Researcher: The target is hydrogenase maturation factor HypA from unclassified Spirochaetota: MMRVFQPDRQFTEFTMHELSLAMSVREIVEDAAKQNGAKKVNEVNIIVGEFSSVSSDALEFAMDVAKKGSVFEEAKINIKTTKTILLCSQCNQETAMKDYIFKCGACESASVKIVSGDRMYVDSIDIEN

The starting binder is this nanobody, with both chains numbered sequentially: QVQLVESVGGLVQPGDSLRLSCAASGPDDYIDIMAWFRQVPGKEREFVSHIVGEGYTRYADSVEGRFTISRDSAKRTVYLQMNTLAPEDTAAYYCAADSEHDVLLRSEKSYDSWGQGTLVTVSS

The two are predicted to dock like this:
Amino acid sequence: MMRVFQPDRQFTEFTMHELSLAMSVREIVEDAAKQNGAKKVNEVNIIVGEFSSVSSDALEFAMDVAKKGSVFEEAKINIKTTKTILLCSQCNQETAMKDYIFKCGACESASVKIVSGDRMYVDSIDIEN
Amino acid sequence: QVQLVESVGGLVQPGDSLRLSCAASGPDDYIDIMAWFRQVPGKEREFVSHIVGEGYTRYADSVEGRFTISRDSAKRTVYLQMNTLAPEDTAAYYCAADSEHDVLLRSEKSYDSWGQGTLVTVSS
Repeated sequence: MMRVFQPDRQFTEFTMHELSLAMSVREIVEDAAKQNGAKKVNEVNIIVGEFSSVSSDALEFAMDVAKKGSVFEEAKINIKTTKTILLCSQCNQETAMKDYIFKCGACESASVKIVSGDRMYVDSIDIEN
Repeated sequence: QVQLVESVGGLVQPGDSLRLSCAASGPDDYIDIMAWFRQVPGKEREFVSHIVGEGYTRYADSVEGRFTISRDSAKRTVYLQMNTLAPEDTAAYYCAADSEHDVLLRSEKSYDSWGQGTLVTVSS
């Protein structure tokens, strides 16, 4: 079993239907498998940011549909939710967002921006050559 | 219960480079935040660097421009490339990963998974 790094393909947090997202994931996985000479994909690892507007449960169901007839039909679909991380311009600290409050967790400044956890992406696939 | 194992450190001369690695194992397939800390004997652990998500990186002021953190998600491994080493970089280096964390990512309290540490000595 060989794990390969999946190139960064971004899905914005715009209101996409989860089945449409799953079909986009299918395209990414099939392309990565082809580029790596895979005969079979055993696992697909998907990351869903807390602030991505993607339902992990709905995506899981949609992936079961989207994988039919593909190189990854029998693959385990792993979906992990990650926390949203804020960078504060006042104190230069990174903090995890709590309760969807856009404030720095260290100094309580509202001068924050999201630096992670606002997207969905394919992290990696496990293949057989 | 992620387990972290750092590579062997070393004894180097000022100006040398050294690359540390830290491999993660255990039931969690993805670790969103990985970090390096260091500790000089008699002092508290201090933040060195972290890498978050797809590659957002930050560094302590004392190492910025000399050290580079990177990650290989397929190998579940984080690296610290240390260039232009100086005697003040002598310390035990620890890798850390989040699983349950406090609000503050540069605080050691935000990390509950730790390596055993590896000694880097830069001779004078």

Modeller: However plausible, the structures and binding effects here are computed, not measured.

Researcher: Does p.His101Tyr + p.Leu104Ile, in the binder's CDR3, leave binding intact?

Modeller: Yes, and it improves predicted binding. Ile104 keeps leucine's contact with target Ala106 and adds target Thr95. His101 only grazes target Lys83, and Tyr101 finds no steady partner. The branched isoleucine may fit this surface better, but neither edit is isolated. Both enter the parent sequence.

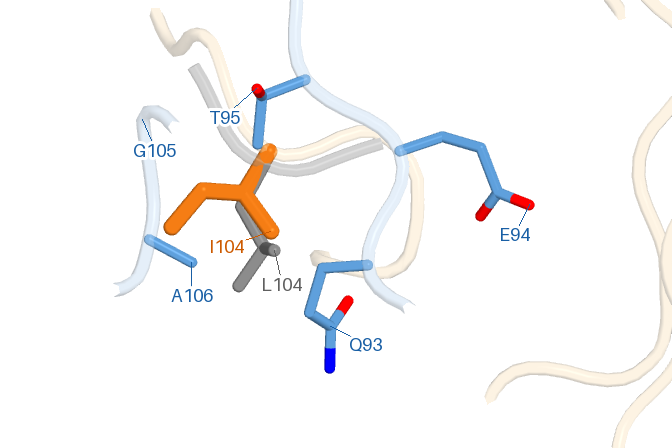
The p.Leu104Ile edit near target Thr95 and Ala106, with the old side chain gray, the new one orange and target residues blue. In every panel, a dashed line is a polar contact in that particular model; some don't hold up in repeat predictions, and the text doesn't count them.

Researcher: Does the CDR2 candidate p.Arg58Asn outperform the parent sequence?

Modeller: No, it is predicted to underperform badly. Arg58 forms a salt bridge with target Glu94, whereas the short, neutral asparagine hydrogen-bonds to target Asp123 in a shifted pose. Binder Tyr30 and Glu54 also lose some packing, so the arginine may help orient this parent sequence.

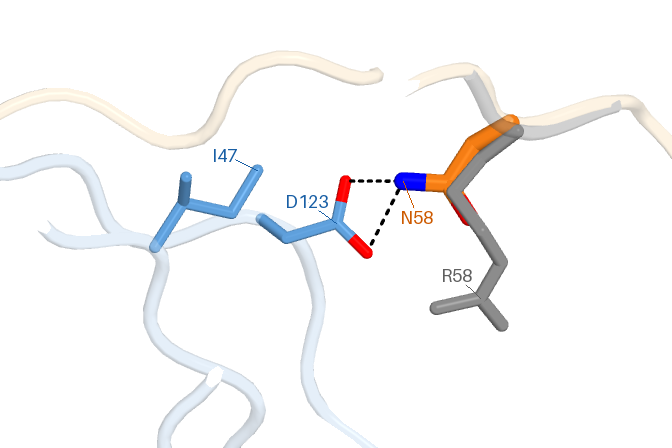
The p.Arg58Asn edit near target Ile47 and Asp123, with the old binder laid onto the new pose.

Researcher: Suppose p.Glu54Leu + p.Arg58Asn were introduced. What would happen to binding?

Modeller: It would be expected to weaken greatly. Two CDR2 salt bridges go, from Glu54 to target Arg119 and from Arg58 to target Glu94. The binder docks differently, with Leu54 against target Ile85 and Glu94, and Asn58 bonded to target Asp123. Since p.Arg58Asn is very damaging alone, the leucine's share is unclear.

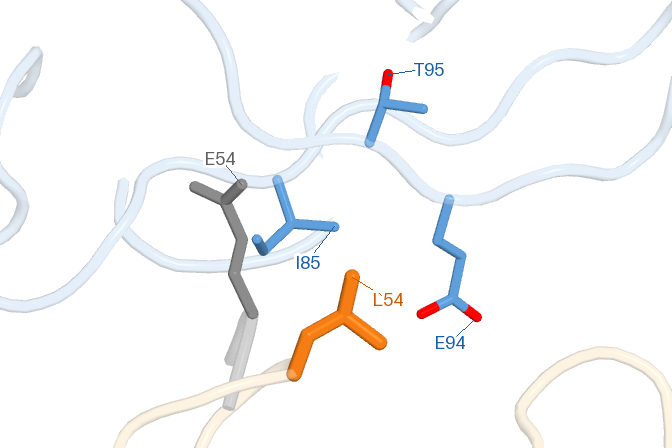
The p.Glu54Leu edit near target Ile85 and Glu94, with the old binder laid onto the new pose.

Researcher: Gain, loss or no change from p.His50Arg?

Modeller: A large predicted loss. His50, in CDR2, rests against target Glu94. Arginine might seem a natural partner for that acid, but this candidate cannot be placed reliably on the target. The longer side chain may crowd the site, though there are no dependable contacts to show it.

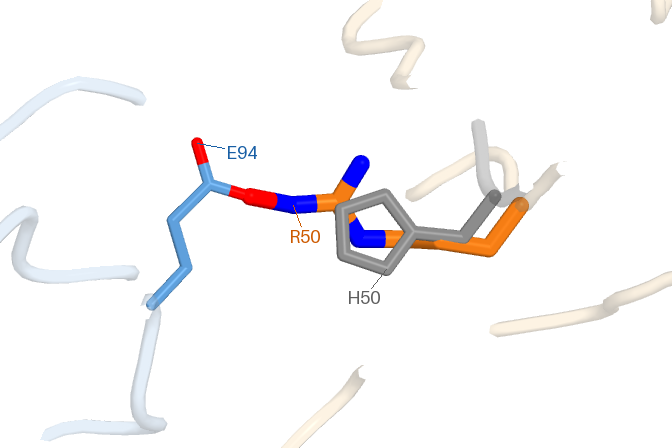
The p.His50Arg edit beside target Glu94.

Researcher: Does p.Tyr30Phe + p.Asp32Trp, in CDR1, make this a better binder?

Modeller: No, a worse one in the predictions. Lacking the hydroxyl, Phe30 loses the hydrogen bond to target Tyr121. It still meets target Ile47 and Lys80, but leaves Thr82 and Asp123. Trp32 keeps aspartate's contact with target Thr82 and spreads onto Ile47 and Tyr121, while binder Glu54 loses its salt bridge. The added aromatic surface apparently fails to compensate, and either edit could be responsible.

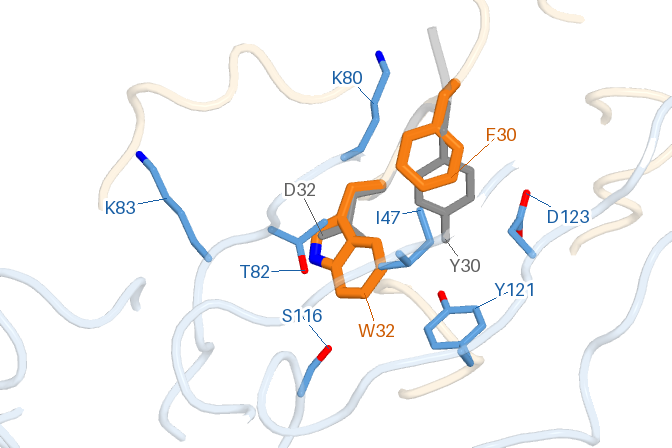
The p.Tyr30Phe + p.Asp32Trp edits near target Ile47, Thr82 and Tyr121, with the old binder laid onto the new pose.

Researcher: Assess whether p.Arg106Ala is likely to gain or lose affinity.

Modeller: It is predicted to lose affinity. Arg106, in CDR3, pairs with the charge of target Glu94 and hydrogen-bonds to the backbone of target Asn92. Alanine does neither and merely brushes target Gln93. Binder Arg58 takes over the backbone bond, but that seems insufficient.

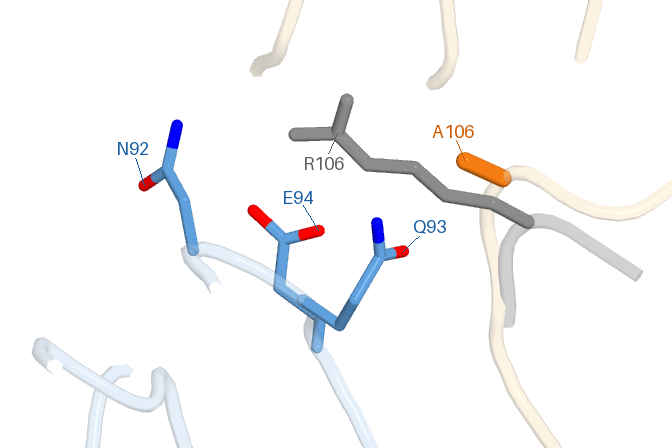
The p.Arg106Ala edit near target Asn92, Gln93 and Glu94.

Researcher: Does p.Val52Thr + p.Tyr56Ile leave binding intact?

Modeller: No, it severely impairs predicted binding. In CDR2, Val52 sits against target Ile85, while Tyr56 covers target Glu94 and Val115 and hydrogen-bonds to that glutamate. No trustworthy pose emerges for the candidate. Adding polarity beside a hydrophobic residue and removing a bonding aromatic side chain could each be costly.

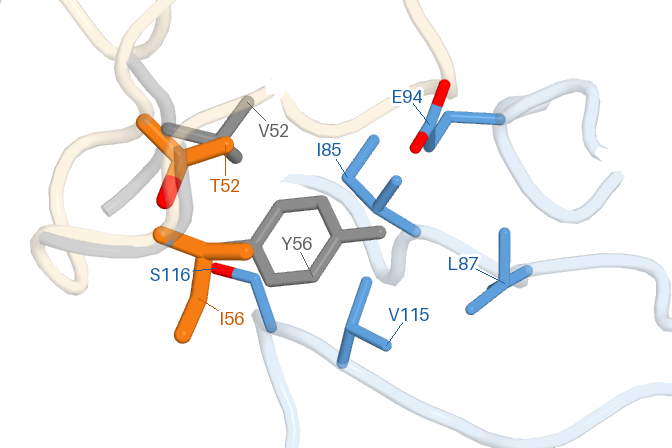
The p.Val52Thr + p.Tyr56Ile edits near target Ile85, Glu94 and Val115, with the candidate laid onto the earlier pose.

Researcher: Does the p.Tyr30Ser candidate outperform the parent sequence?

Modeller: No, its modelled binding is weaker. Serine retains only target Lys80, giving up tyrosine's contacts with target Ile47, Thr82, Tyr121 and Asp123. Binder Asp32 gains a bond to the backbone of target Lys83, but binder Tyr56 and Ser73 lose hydrogen bonds. Serine is probably too small to span this patch of strands.

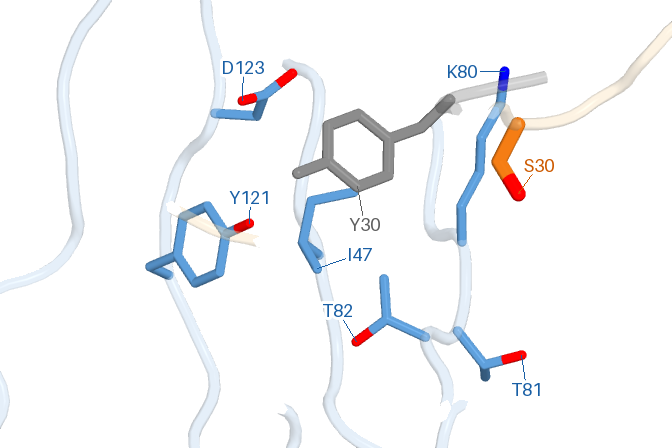
The p.Tyr30Ser edit near target Ile47, Lys80, Thr82 and Tyr121.

Researcher: Suppose p.Leu105Tyr were introduced into CDR3. How would binding respond?

Modeller: The prediction is that it would weaken. Like leucine, tyrosine lies against target Ile85, Glu94 and Thr95 and pairs with the backbone of Glu94, and it adds a hydrogen bond to target Lys83. However, binder Val103 loses its backbone bond to target Ala96 and its contact with target Gly105. The larger ring may displace the neighbouring loop.

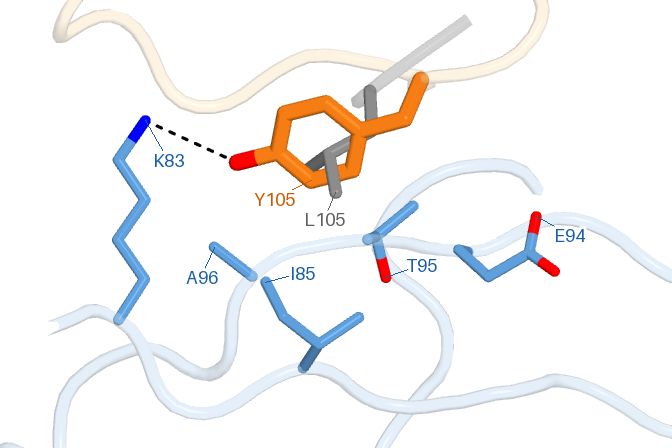
The p.Leu105Tyr edit near target Lys83, Ile85 and Glu94.

Researcher: Gain, loss or no change from p.Tyr30Asn + p.Leu105Phe?

Modeller: A large computed loss. Asn30 only skims target Thr81, without tyrosine's packing or its bond to target Tyr121. Phe105 keeps leucine's packing and reaches target Ala96, but loses the backbone bond to target Glu94. Both CDR1 and CDR3 are disturbed, so neither edit alone can be blamed.

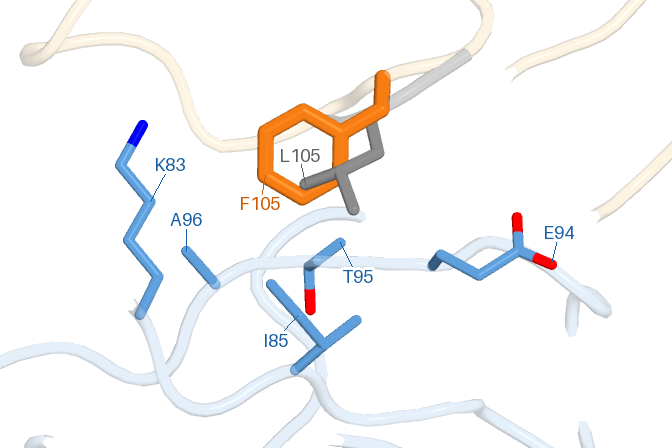
The p.Leu105Phe edit near target Ile85, Glu94 and Ala96.

Researcher: Does p.Ser99Trp + p.Val103Pro, in CDR3, make a better binder?

Modeller: No, it is predicted to make a worse one. Ser99 lightly touches target Lys83, and tryptophan makes no lasting contact. Pro103 keeps valine's backbone bond to target Ala96 but leaves target Gly105. Binder Lys75 gains a salt bridge to target Asp123, while binder Tyr30 loses its bond to target Tyr121. These scattered changes single out no cause.

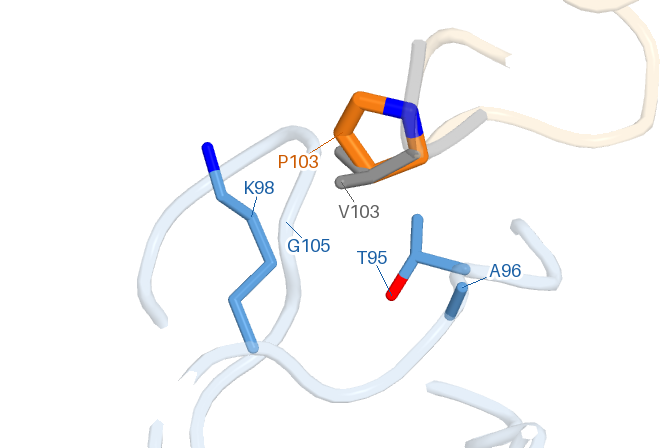
The p.Val103Pro edit near target Ala96 and Gly105.

Researcher: Assess whether p.Arg58Ser + p.Leu105Phe is likely to gain or lose affinity.

Modeller: It is expected to lose a great deal. Ser58 hydrogen-bonds to target Glu94 in place of the salt bridge, and the pose shifts. Phe105 keeps the backbone bond here and adds target Lys83 and Ala96, yet binder Glu54, Ser73 and Val103 lose contacts. The shift recalls p.Arg58Asn, though phenylalanine may contribute.

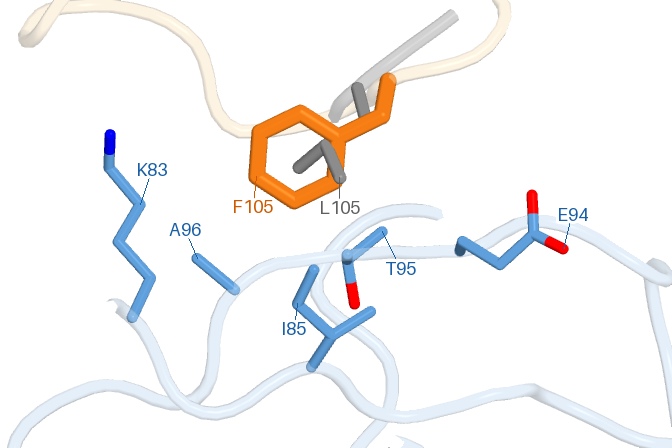
The p.Leu105Phe edit near target Lys83, Ile85, Glu94 and Ala96.

Researcher: Does p.Asp32Gln leave binding intact?

Modeller: Yes, and predicted binding improves. In CDR1, Asp32 leans on target Thr82. Glutamine keeps that contact, lies against target Lys83 and hydrogen-bonds to its backbone. Its extra reach and ability to donate a hydrogen bond probably help. The gain comes although binder Glu54 loses its salt bridge to target Arg119, and binder Ser73 its bond to target Asp123. This edit joins the parent sequence.

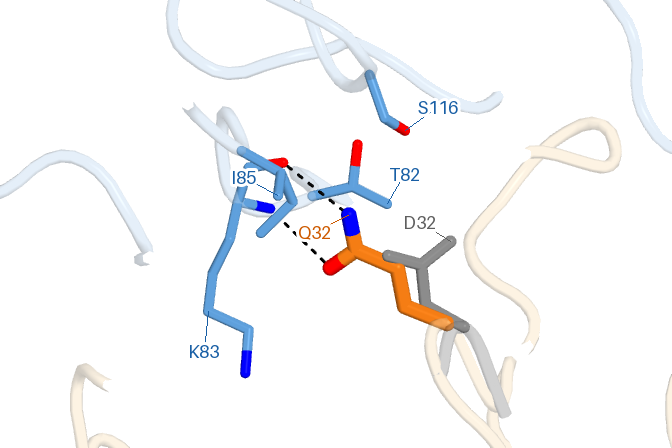
The p.Asp32Gln edit near target Thr82 and Lys83, with the old binder laid onto the new pose.

Researcher: Does the p.Val103Gly candidate outperform that parent sequence?

Modeller: No, they are predicted to perform alike. Glycine gives up valine's packing against target Thr95 and Gly105 but keeps the backbone bond to target Ala96, while binder Ile104 and Leu105 pick up nearby contacts. The backbone seems to matter more than the side chain here. The parent sequence keeps valine.

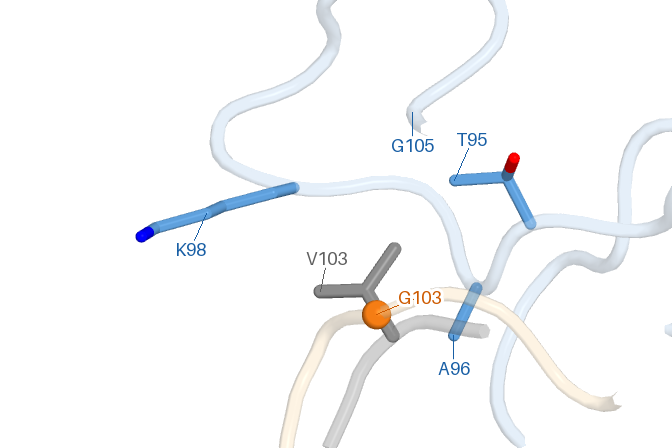
The p.Val103Gly edit near target Thr95, Ala96 and Gly105.

Researcher: Suppose p.Ile33Tyr + p.Val103Tyr were introduced. What would happen?

Modeller: Binding would be expected to weaken. Either residue at CDR1 position 33 only grazes target Lys83 and Ile85. Tyr103 holds the backbone bond to target Ala96 and loses valine's packing, but so does the tolerated glycine. Binder Gln32, His50 and Val52 even gain interactions, so the contacts do not explain this loss.

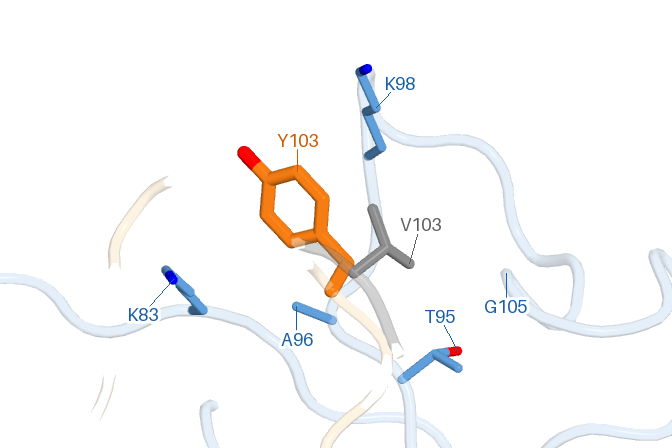
The p.Val103Tyr edit near target Thr95, Ala96 and Gly105.

Researcher: Gain, loss or no change from p.Tyr30Lys + p.Arg106Lys?

Modeller: A large predicted loss. In the parent sequence, Tyr30 meets target Ile47, Thr82 and Tyr121, and Arg106 forms a salt bridge with target Glu94. The candidate's placement is too uncertain to give new contacts. Lysine lacks both tyrosine's ring and arginine's broad hydrogen-bonding group, and either absence could matter.

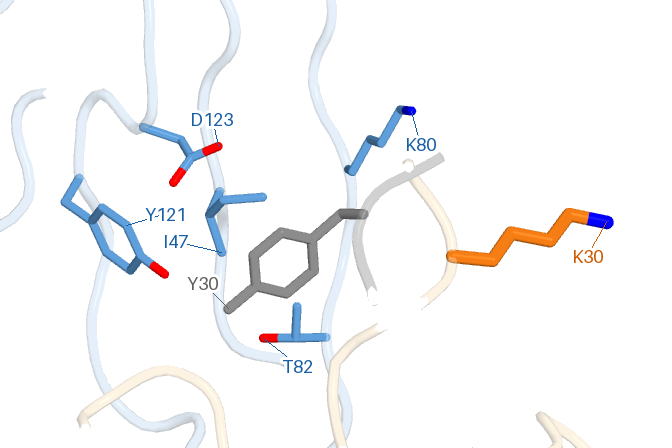
The p.Tyr30Lys edit near target Ile47, Thr82 and Tyr121, with the candidate laid onto the earlier pose.

Researcher: Does p.Tyr56Arg + p.Val103Gly make this a better binder?

Modeller: No, a worse one as modelled. Arg56 still covers target Glu94 and Val115, replacing tyrosine's hydrogen bond with a salt bridge, but binder Arg106 loses its own bridge to that glutamate. Gly103 keeps its backbone bond, while binder Ile104 and Leu105 leave target Thr95. Because p.Val103Gly alone is about neutral, suspicion falls on Arg56, which may compete for an acid that already has partners.

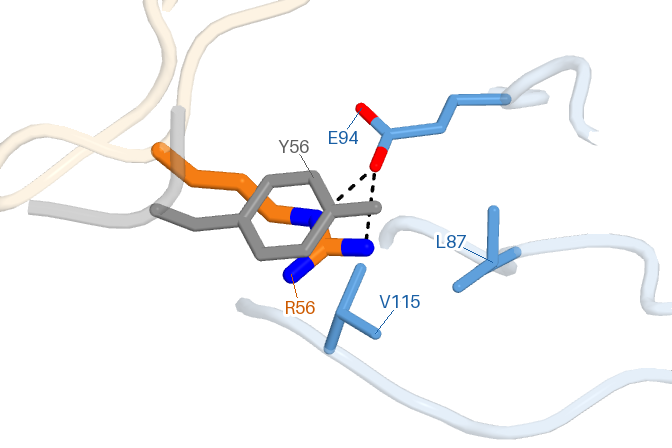
The p.Tyr56Arg edit near target Leu87, Glu94 and Val115.

Researcher: Assess whether p.Asp29Phe + p.Val52Ile is likely to gain or lose affinity.

Modeller: It is predicted to gain affinity. In CDR1, Asp29 hardly reaches target Lys80, whereas phenylalanine lies across target Asn45, Ile47, Asn78, Lys80 and Asp123. In CDR2, Val52 now only brushes target Ile85 and Ser116, while isoleucine settles against Ile85 and Glu94. Binder Asp28 gains a salt bridge to target Lys80, and binder Gln32 and His50 gain hydrogen bonds, although binder Arg58 lets go of target Asn92 and Glu94. Both edits plausibly fill underused space, but their shares are unknown. Both are kept.

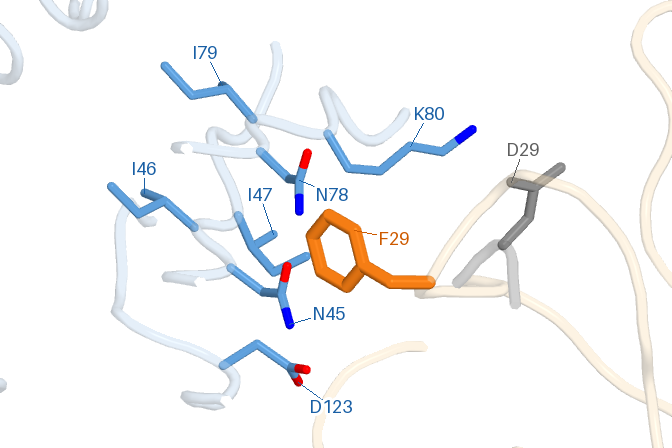
The p.Asp29Phe edit near target Asn45, Ile47, Asn78, Lys80 and Asp123.

Researcher: Which design is best overall?

Modeller: The one carrying p.Asp29Phe + p.Asp32Gln + p.Val52Ile + p.His101Tyr + p.Leu104Ile. It is predicted to bind far better than the start, with a confidently modelled interface.

Its sequence is: QVQLVESVGGLVQPGDSLRLSCAASGPDFYIQIMAWFRQVPGKEREFVSHIIGEGYTRYADSVEGRFTISRDSAKRTVYLQMNTLAPEDTAAYYCAADSEYDVILRSEKSYDSWGQGTLVTVSS

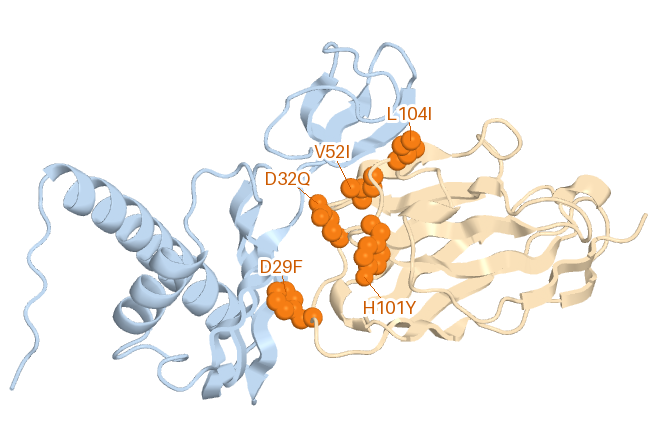
The final complex, with the target pale blue, the binder pale orange and side chains that differ from the start as orange spheres.

Researcher: What does this target want from a binder?

Modeller: The predictions favor aromatic cover of the strands around target Ile47 and Lys80, supplied by binder Phe29 and Tyr30, with Gln32 reaching the backbone of target Lys83. Around target Ile85 they favor aliphatic side chains, binder Ile52 and Leu105. Target Glu94 is the polar centre, served by binder His50, Tyr56 and Arg106. CDR3 pairs its backbone with target Glu94 and Ala96, with valine or glycine sufficient at binder position 103 and Ile104 resting on target Ala106. The support for Phe29, Ile52 and Ile104 comes only from paired edits.

The predictions disfavor shrinking binder Tyr30, removing Arg106, or adding arginines around target Glu94. Every candidate with an aromatic ring at binder position 105 fares worse, as does every one replacing Arg58, even though that residue's contacts are absent from the final design. An added contact is no guarantee, so each needs weighing against the packing and backbone bonds it displaces.